The starting design was an antibody Fv of 226 residues, modelled against the bacterial phosphocarrier protein HPr. Its heavy chain lay across the target's helices, and both chains reached the loop at the target's C-terminus.

Target sequence: MSNVAPSAQAVLNICNQRGLHARASAKFVKLASEFESEIQVTRDGVTVDARSIMGLLMLGAGIGCGVEVKAEGPDAAEAVAALTDLVARRFDEDQ

Starting design: VH: QVQLVQSGAEVKKPGASVKVSCKASGYTFKYLSIHWVRQAPGQGLEWMGYIDPYDDETKYNEKFKGKATMTSDTSASTAYMELSSLRSDDTAVYYCARIETNGAFDFYWGQGTTVTVSS VL: DIVMTQSPSTLSASVGDRVTITCKASQSVSNYLAWYQQKPGKAPKLLISDASKLQSGVPSRFSGSGSGTEFTLTISSLQPDDFATYFCQQAHSWPDTFGQGTKLEIK

This is the structural model for those sequences.
Amino acid sequence: MSNVAPSAQAVLNICNQRGLHARASAKFVKLASEFESEIQVTRDGVTVDARSIMGLLMLGAGIGCGVEVKAEGPDAAEAVAALTDLVARRFDEDQ
Amino acid sequence: QVQLVQSGAEVKKPGASVKVSCKASGYTFKYLSIHWVRQAPGQGLEWMGYIDPYDDETKYNEKFKGKATMTSDTSASTAYMELSSLRSDDTAVYYCARIETNGAFDFYWGQGTTVTVSS
Amino acid sequence: DIVMTQSPSTLSASVGDRVTITCKASQSVSNYLAWYQQKPGKAPKLLISDASKLQSGVPSRFSGSGSGTEFTLTISSLQPDDFATYFCQQAHSWPDTFGQGTKLEIK
Repeated sequence: MSNVAPSAQAVLNICNQRGLHARASAKFVKLASEFESEIQVTRDGVTVDARSIMGLLMLGAGIGCGVEVKAEGPDAAEAVAALTDLVARRFDEDQ
Repeated sequence: QVQLVQSGAEVKKPGASVKVSCKASGYTFKYLSIHWVRQAPGQGLEWMGYIDPYDDETKYNEKFKGKATMTSDTSASTAYMELSSLRSDDTAVYYCARIETNGAFDFYWGQGTTVTVSS
Repeated sequence: DIVMTQSPSTLSASVGDRVTITCKASQSVSNYLAWYQQKPGKAPKLLISDASKLQSGVPSRFSGSGSGTEFTLTISSLQPDDFATYFCQQAHSWPDTFGQGTKLEIK
């Protein structure tokens, strides 16, 4: 952990059938926006801001893909935990 | 240290209701959903649904719609599940749980609350 | 709902035995299959996710295999701590569903 700012990270394995499509990405953005921390999402070397719906869509993360979520800021651990929960719930989709 | 501490065992008669509580500590309650699972005596587990304490959105297993009502009180870091119109086949252990942050389907579980419905 | 059927319902075995528990799904769940261990009076403990991914802190004598509709949990050399009930669970389609359980008893 850096002494500059708290940080947290996890690899989240996409497990909903449609992946990070428009509705799932919108939920991701809405949740990420509730935290003060800066949050970045990386897939295959491409890093986007978690608050960018177009960025998340560009990742093209489908079912079975891992995306790395990295947060820096006062609530970084909480942000990563919340996003982990959302992904594990399949973005509240049935499949 | 994450803990989910549930309310104590309940004995109820058919037709009554019961409200089970799940008090969370060791993390920021409003950021993680609380899941409810039941296990009837000698039986397997059933996911009942979950509640997101941030906005109180819920998702129910259709089997339990109308039977279970999930709520939360963020100021008390506590989730609730109310079971209405109890029948003998509602006798079960009811668990609350929250997801771990490691990307797996692992959960931290409450200790369980036994609800017994008998005449 | 996807029905998960475990076999056997009860298994008697001795310390040191190799045991295998089977789980069948009523339709494909791809590899979204978990195995849990539960001891009397305790909440379930996740052993394996994604059909074969061993969870942190779970002994390597546990392994899982399978995909689609048929899955197995294997314990290569039973230890005293392993006598418990085991459940499979699909995480493919809501509501996520469990098998009925396999009770592993000391012989």

All structures and binding outcomes here were predicted from modelled interfaces, and none was measured. Residues are numbered sequentially along each chain, not by an antibody convention.

Heavy-chain Tyr31 rested on target Phe35 and Glu78, while heavy-chain Leu32, Ser33 and Ile99 gathered around target Asp85. Heavy-chain Tyr50 and Asp52 met target Arg89, and light-chain Ala91 and Asp96 held target Arg90. A script chose the swaps, applying each set to the best design so far, called the current lead.

With heavy-chain Tyr31 to Met, Tyr54 to His and Ile99 to Asn, plus light-chain Tyr32 to Leu, the hold on the target was predicted to loosen greatly. The replaced heavy-chain residues had covered target Glu34, Phe35, Glu78 and Asp85, and the light-chain tyrosine had touched target Ile63. No reliable pose emerged, so lost packing was only a possible cause.

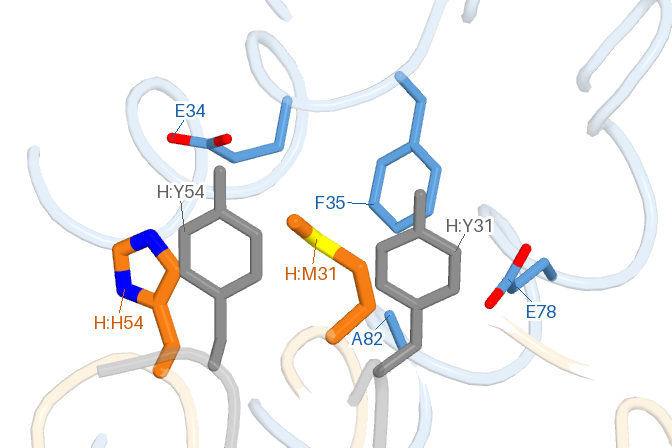
Heavy-chain Tyr31 to Met and Tyr54 to His, with old side chains in gray, new ones in orange and target Glu34, Phe35 and Glu78 in blue. In every panel, a dashed line is a polar contact in that particular model; some don't hold up in repeat predictions, and the text doesn't count them.

A design carrying heavy-chain Tyr31 to Arg and Ser33 to Lys, with light-chain Tyr32 to Leu and Ala91 to Val, fell far below the current lead in predicted binding. It could not be placed with confidence. Heavy-chain Ser33 had hydrogen-bonded to target Asp85 through both backbone and side chain. Lysine may have been too long there despite its complementary charge, though its effect was not isolated.

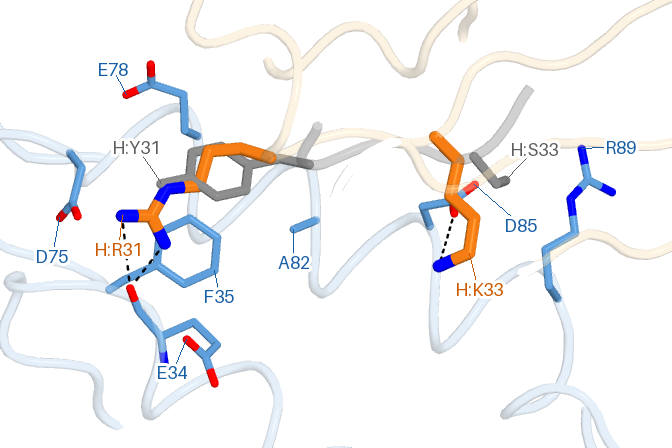
Heavy-chain Tyr31 to Arg and Ser33 to Lys, with target Phe35, Glu78, Asp85 and Arg89.

Heavy-chain Asp52 to Ser was a large predicted gain for binding, and this design became the current lead. A salt bridge to target Arg89 gave way to a hydrogen bond. Elsewhere, heavy-chain Lys30 formed a salt bridge with target Glu34, and heavy-chain Tyr31 left target Glu78 to contact Leu31 and hydrogen-bond to Glu34. Light-chain contacts with target Ile63 and Gln17 disappeared. The aspartate had shared a loop with heavy-chain Asp55 and Glu57, near target Asp92, so a small neutral residue may have relieved crowded negative charge and allowed better seating.

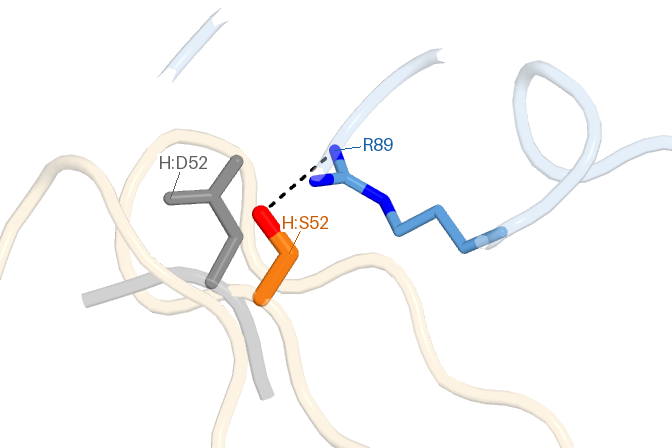
Heavy-chain Asp52 to Ser beside target Arg89.

Heavy-chain Leu32 to His produced weaker predicted binding. Leucine had lain against target Ala81 and Asp85, one helical turn apart, whereas histidine kept only Ala81. The flat, polar ring probably fitted this surface less well than a branched aliphatic side chain.

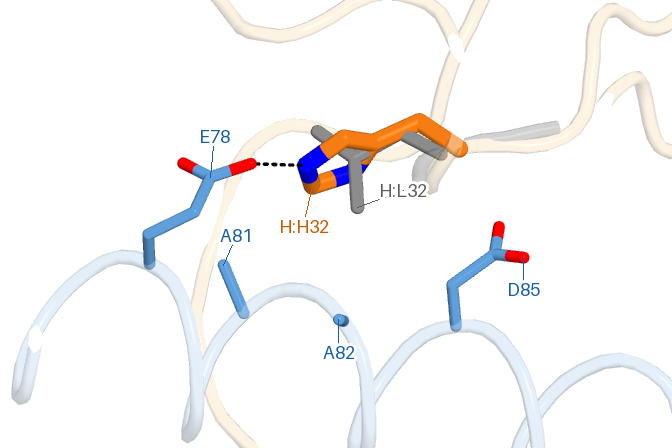
Heavy-chain Leu32 to His, with target Glu78, Ala81, Ala82 and Asp85.

For binding to the target, heavy-chain Tyr31 to Arg, Ser33 to Gly, Ser52 to Thr and Thr101 to Leu were together predicted to be neutral. The pose shifted, with the arginine forming salt bridges to target Asp75 and Glu78 and the leucine resting on Glu78. The glycine and threonine lost the hydrogen bonds to target Asp85 and Arg89, although heavy-chain His35 picked up Asp85. Gains and losses apparently cancelled, and the swaps were not kept.

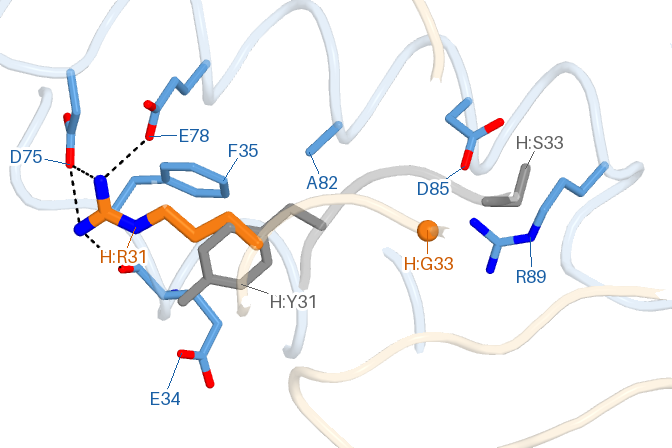
Heavy-chain Tyr31 to Arg and Ser33 to Gly, with target Phe35, Asp75, Glu78 and Asp85.

With heavy-chain Tyr31 to Arg and Tyr50 to Asn, plus light-chain Ser93 to Asn and Trp94 to Tyr, the modelled hold loosened sharply. No dependable pose was found. Heavy-chain Tyr50 and light-chain Trp94 had both lain against target Arg89, and the tryptophan had also covered Arg90 and Asp94. Since heavy-chain Arg31 was tolerated in the preceding combination, shrinking these aromatics was a plausible but unproven cause.

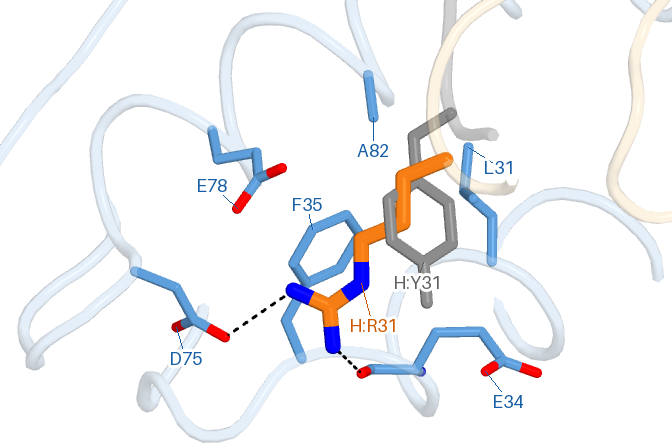
Heavy-chain Tyr31 to Arg, with target Leu31, Glu34, Phe35 and Glu78.

The design with heavy-chain Lys30 to His, Leu32 to Gly, Tyr50 to Gln and Ser52 to Asp was predicted to underperform the current lead by a wide margin. Its placement was uncertain. The swaps removed side chains that had engaged target Glu34, Ala81, Asp85, Arg89 and Asp92. Restoring the aspartate probably contributed, given the earlier single swap there.

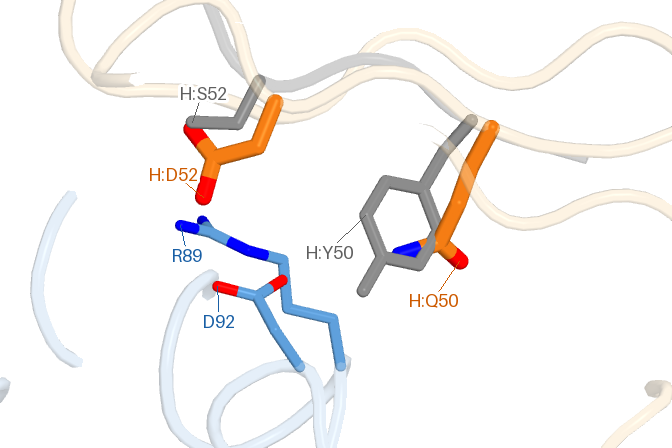
Heavy-chain Ser52 to Asp and Tyr50 to Gln, overlaid on the earlier design's pose beside target Arg89 and Asp92.

Heavy-chain Tyr50 to Arg was a predicted loss for binding. Tyrosine had leaned on target Arg89 and hydrogen-bonded to Asp92. Arginine made a salt bridge with Asp92 and bonded to the backbone of Arg89, but it also brought its positive charge close to that target arginine. Light-chain Ala91 and Trp94 lost hydrogen bonds to the same target loop. Repulsion and disturbed neighbours seemed to outweigh the new ion pair.

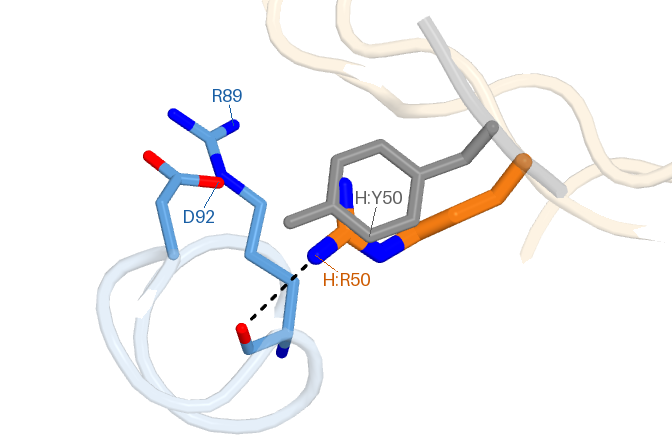
Heavy-chain Tyr50 to Arg, with target Arg89 and Asp92.

Heavy-chain Tyr31 to Phe, Tyr54 to Leu and Glu100 to Ser, with light-chain Trp94 to Leu, left predicted binding essentially unaltered and were not kept. Both tyrosines' hydrogen bonds to target Glu34 vanished, and light-chain Leu94 retained only target Arg90. Heavy-chain position 100 made no lasting contact in either form. New contacts from heavy-chain Tyr50 and Lys59 to target Asp92 may have compensated.

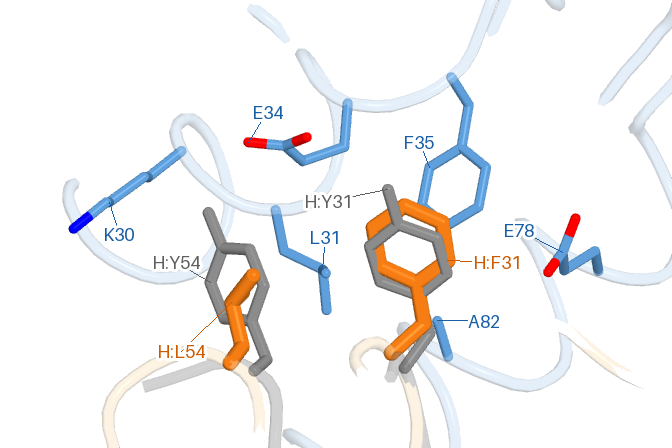
Heavy-chain Tyr31 to Phe and Tyr54 to Leu, with target Leu31, Glu34, Phe35 and Glu78.

For predicted binding, heavy-chain Tyr54 to Gln, Glu100 to Ser and Gly103 to Gln, with light-chain Tyr32 to Phe, were about neutral, and the current lead stayed. Heavy-chain Gln54 only grazed target Leu31 and Glu34, where tyrosine had packed, and heavy-chain position 103 remained marginal to target Thr84. Light-chain Phe32 kept target Cys15 and added Ile63, while the backbone of heavy-chain Thr28 bonded to target Glu78, perhaps offsetting the losses.

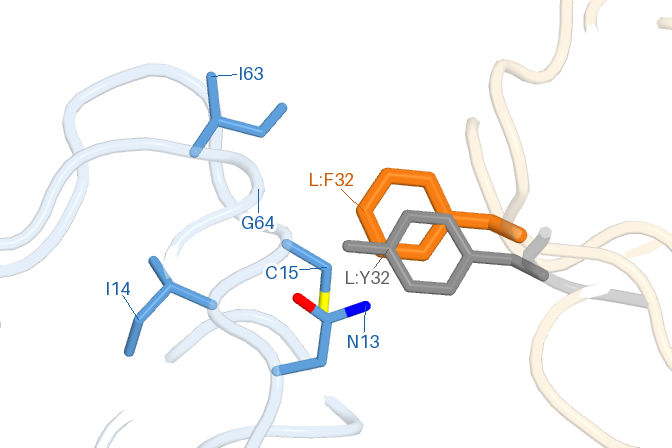
Light-chain Tyr32 to Phe, with target Ile14, Cys15 and Ile63.

With heavy-chain Phe105 to Ser, the predicted hold stayed about level, and the swap was not carried forward. The ring had rested on target Thr84, whereas serine found no stable partner. That contact appeared dispensable, though a new bond from heavy-chain Lys59 to the backbone of target Asp92 may have masked a cost.

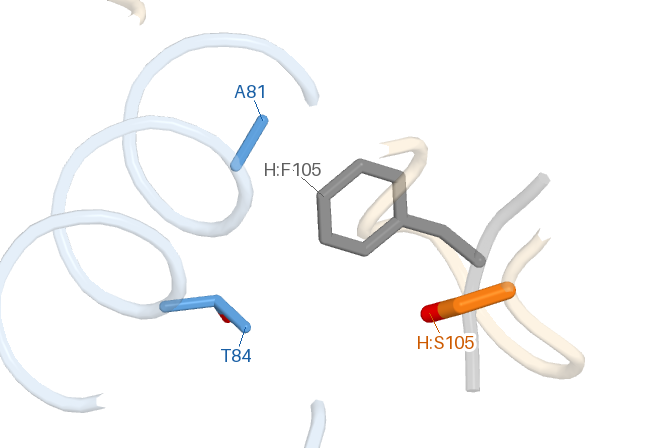
Heavy-chain Phe105 to Ser, with target Ala81 and Thr84.

A design carrying heavy-chain Ser52 to Ala, Glu100 to Asp and Asp106 to Leu, with light-chain His92 to Tyr, outperformed the current lead in predicted binding and replaced it. The alanine packed against target Arg89 where serine had hydrogen-bonded. Heavy-chain positions 100 and 106 had no persistent target contact before or after, and light-chain position 92 lost its backbone bond to target Arg90. However, light-chain Asp96 regained its salt bridge to Arg90, heavy-chain Ala104 met target Ala88, and heavy-chain Lys59 bonded to the backbone of target Asp92. The benefit may have been indirect, and no single swap could be credited.

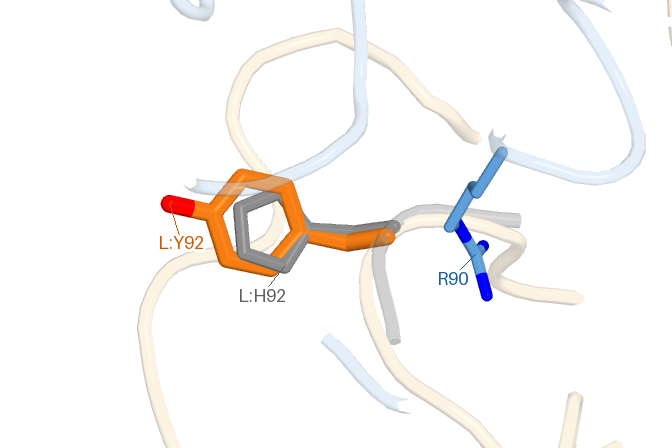
Light-chain His92 to Tyr beside target Arg90.

Heavy-chain Leu32 to Thr and Ile99 to Val, with light-chain Ser93 to Phe and Asp96 to Lys, were a large predicted loss. The shorter heavy-chain residues gave up target Ala81 and Thr84, and heavy-chain Lys30 and Tyr31 lost target Glu34. Light-chain position 93 still only skimmed target Arg90, while the charge reversal at light-chain position 96 abolished the salt bridge to it. Thinner helix packing and the lost ion pair were both likely contributors.

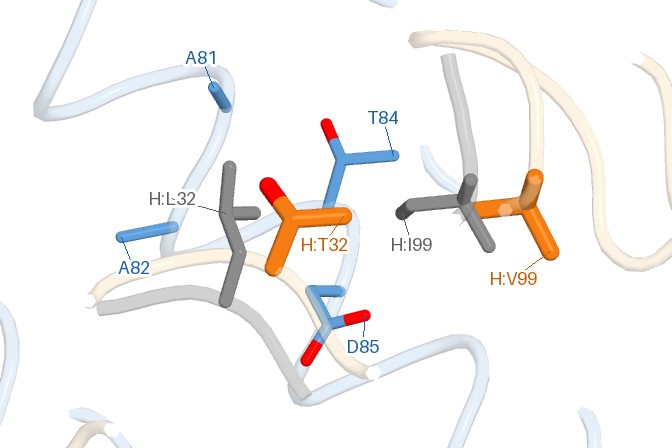
Heavy-chain Leu32 to Thr and Ile99 to Val, with target Ala81, Thr84 and Asp85.

Heavy-chain Tyr31 to Arg and Leu32 to Asn, with light-chain Tyr32 to Thr and Tyr92 to Trp, produced much weaker computed binding. The arginine paired with target Glu78 but lost Leu31 and Ala82, and the asparagine scarcely reached target Ala81 and Asp85. Light-chain Thr32 no longer met target Ile14 or Cys15. Light-chain Trp92 made a backbone bond to target Arg90, but salt bridges to target Arg89 and Arg90 were lost elsewhere. The damage was too widespread to assign to one swap.

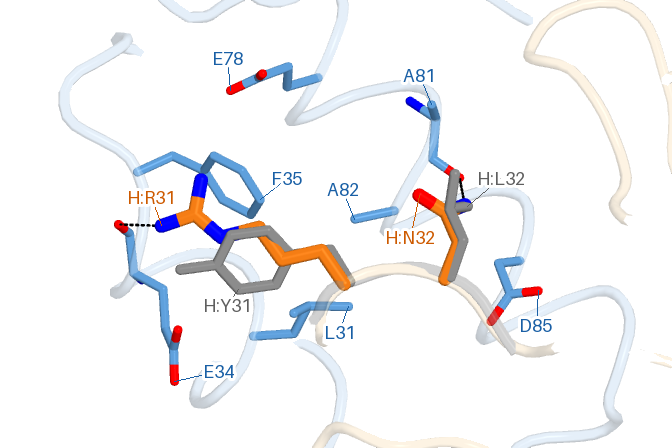
Heavy-chain Tyr31 to Arg and Leu32 to Asn, with target Phe35, Glu78, Ala81 and Asp85.

For binding to the target, heavy-chain Tyr31 to Phe alone was predicted to be neutral, leaving the current lead in place. Phenylalanine preserved the packing against target Leu31, Glu34, Phe35, Glu78 and Ala82. Target Glu34 lost both the hydroxyl's hydrogen bond and its salt bridge with heavy-chain Lys30, suggesting that the ring mattered more than these polar contacts.

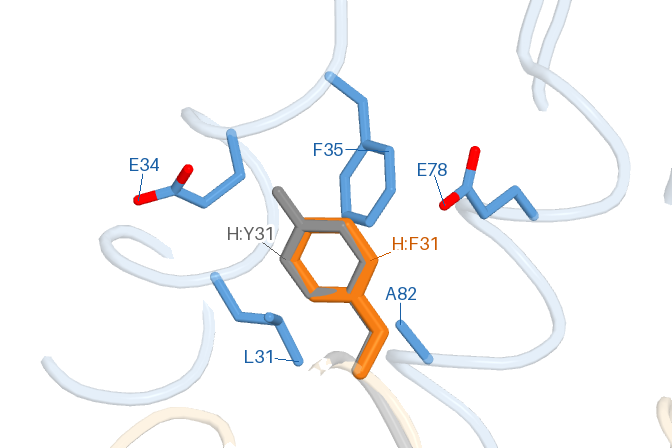
Heavy-chain Tyr31 to Phe, with target Leu31, Glu34, Phe35, Glu78 and Ala82.

With light-chain Tyr92 to His, the modelled hold was about unchanged, and tyrosine was retained. Either residue only brushed target Arg90, and losses elsewhere, including the salt bridge from heavy-chain Asp55 to target Arg89, had no evident cost. This reversion suggested that the earlier gain came from among the heavy-chain swaps that had accompanied the tyrosine.

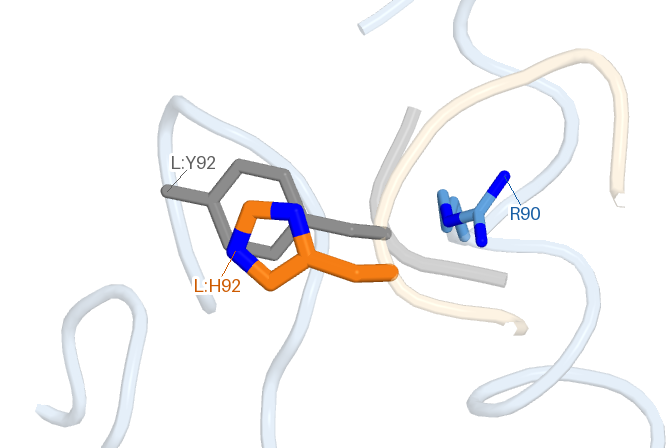
Light-chain Tyr92 to His beside target Arg90.

The best design overall differed from the start by heavy-chain Asp52 to Ala, Glu100 to Asp and Asp106 to Leu, and light-chain His92 to Tyr. It was predicted to bind far better than the starting design, through a confidently modelled interface.

Final design: VH: QVQLVQSGAEVKKPGASVKVSCKASGYTFKYLSIHWVRQAPGQGLEWMGYIAPYDDETKYNEKFKGKATMTSDTSASTAYMELSSLRSDDTAVYYCARIDTNGAFLFYWGQGTTVTVSS VL: DIVMTQSPSTLSASVGDRVTITCKASQSVSNYLAWYQQKPGKAPKLLISDASKLQSGVPSRFSGSGSGTEFTLTISSLQPDDFATYFCQQAYSWPDTFGQGTKLEIK

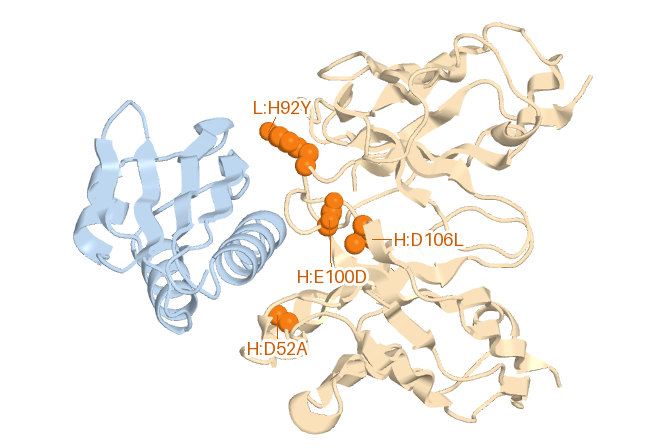
The whole final complex, with the target in pale blue, the binder in pale orange and side chains that differ from the start as orange spheres.

Against the target's helices, the predictions favored an aromatic ring, Tyr or Phe, at heavy-chain position 31, over target Leu31, Phe35 and Ala82. They also favored aliphatic heavy-chain Leu32 and Ile99 along target Ala81, Thr84 and Asp85, with a small residue such as heavy-chain Ser33 beside Asp85. Every design that replaced heavy-chain Leu32 fared worse, although only histidine was tested alone, and the evidence for heavy-chain positions 33 and 99 came from combined swaps.

At the target's C-terminal loop, the predictions favored heavy-chain Tyr50 and a small neutral residue, Ser or Ala, at heavy-chain position 52 against target Arg89, with acidic light-chain Asp96 facing target Arg90. Heavy-chain positions 54 and 105 and light-chain position 92 were more forgiving. The clearest things to avoid were aspartate at heavy-chain position 52 and arginine at heavy-chain position 50, each of which formed a salt bridge yet gave weaker predicted binding than a neutral residue. Polar or shortened replacements for heavy-chain Leu32 were also disfavored, as was, less certainly, a positive charge at light-chain position 96.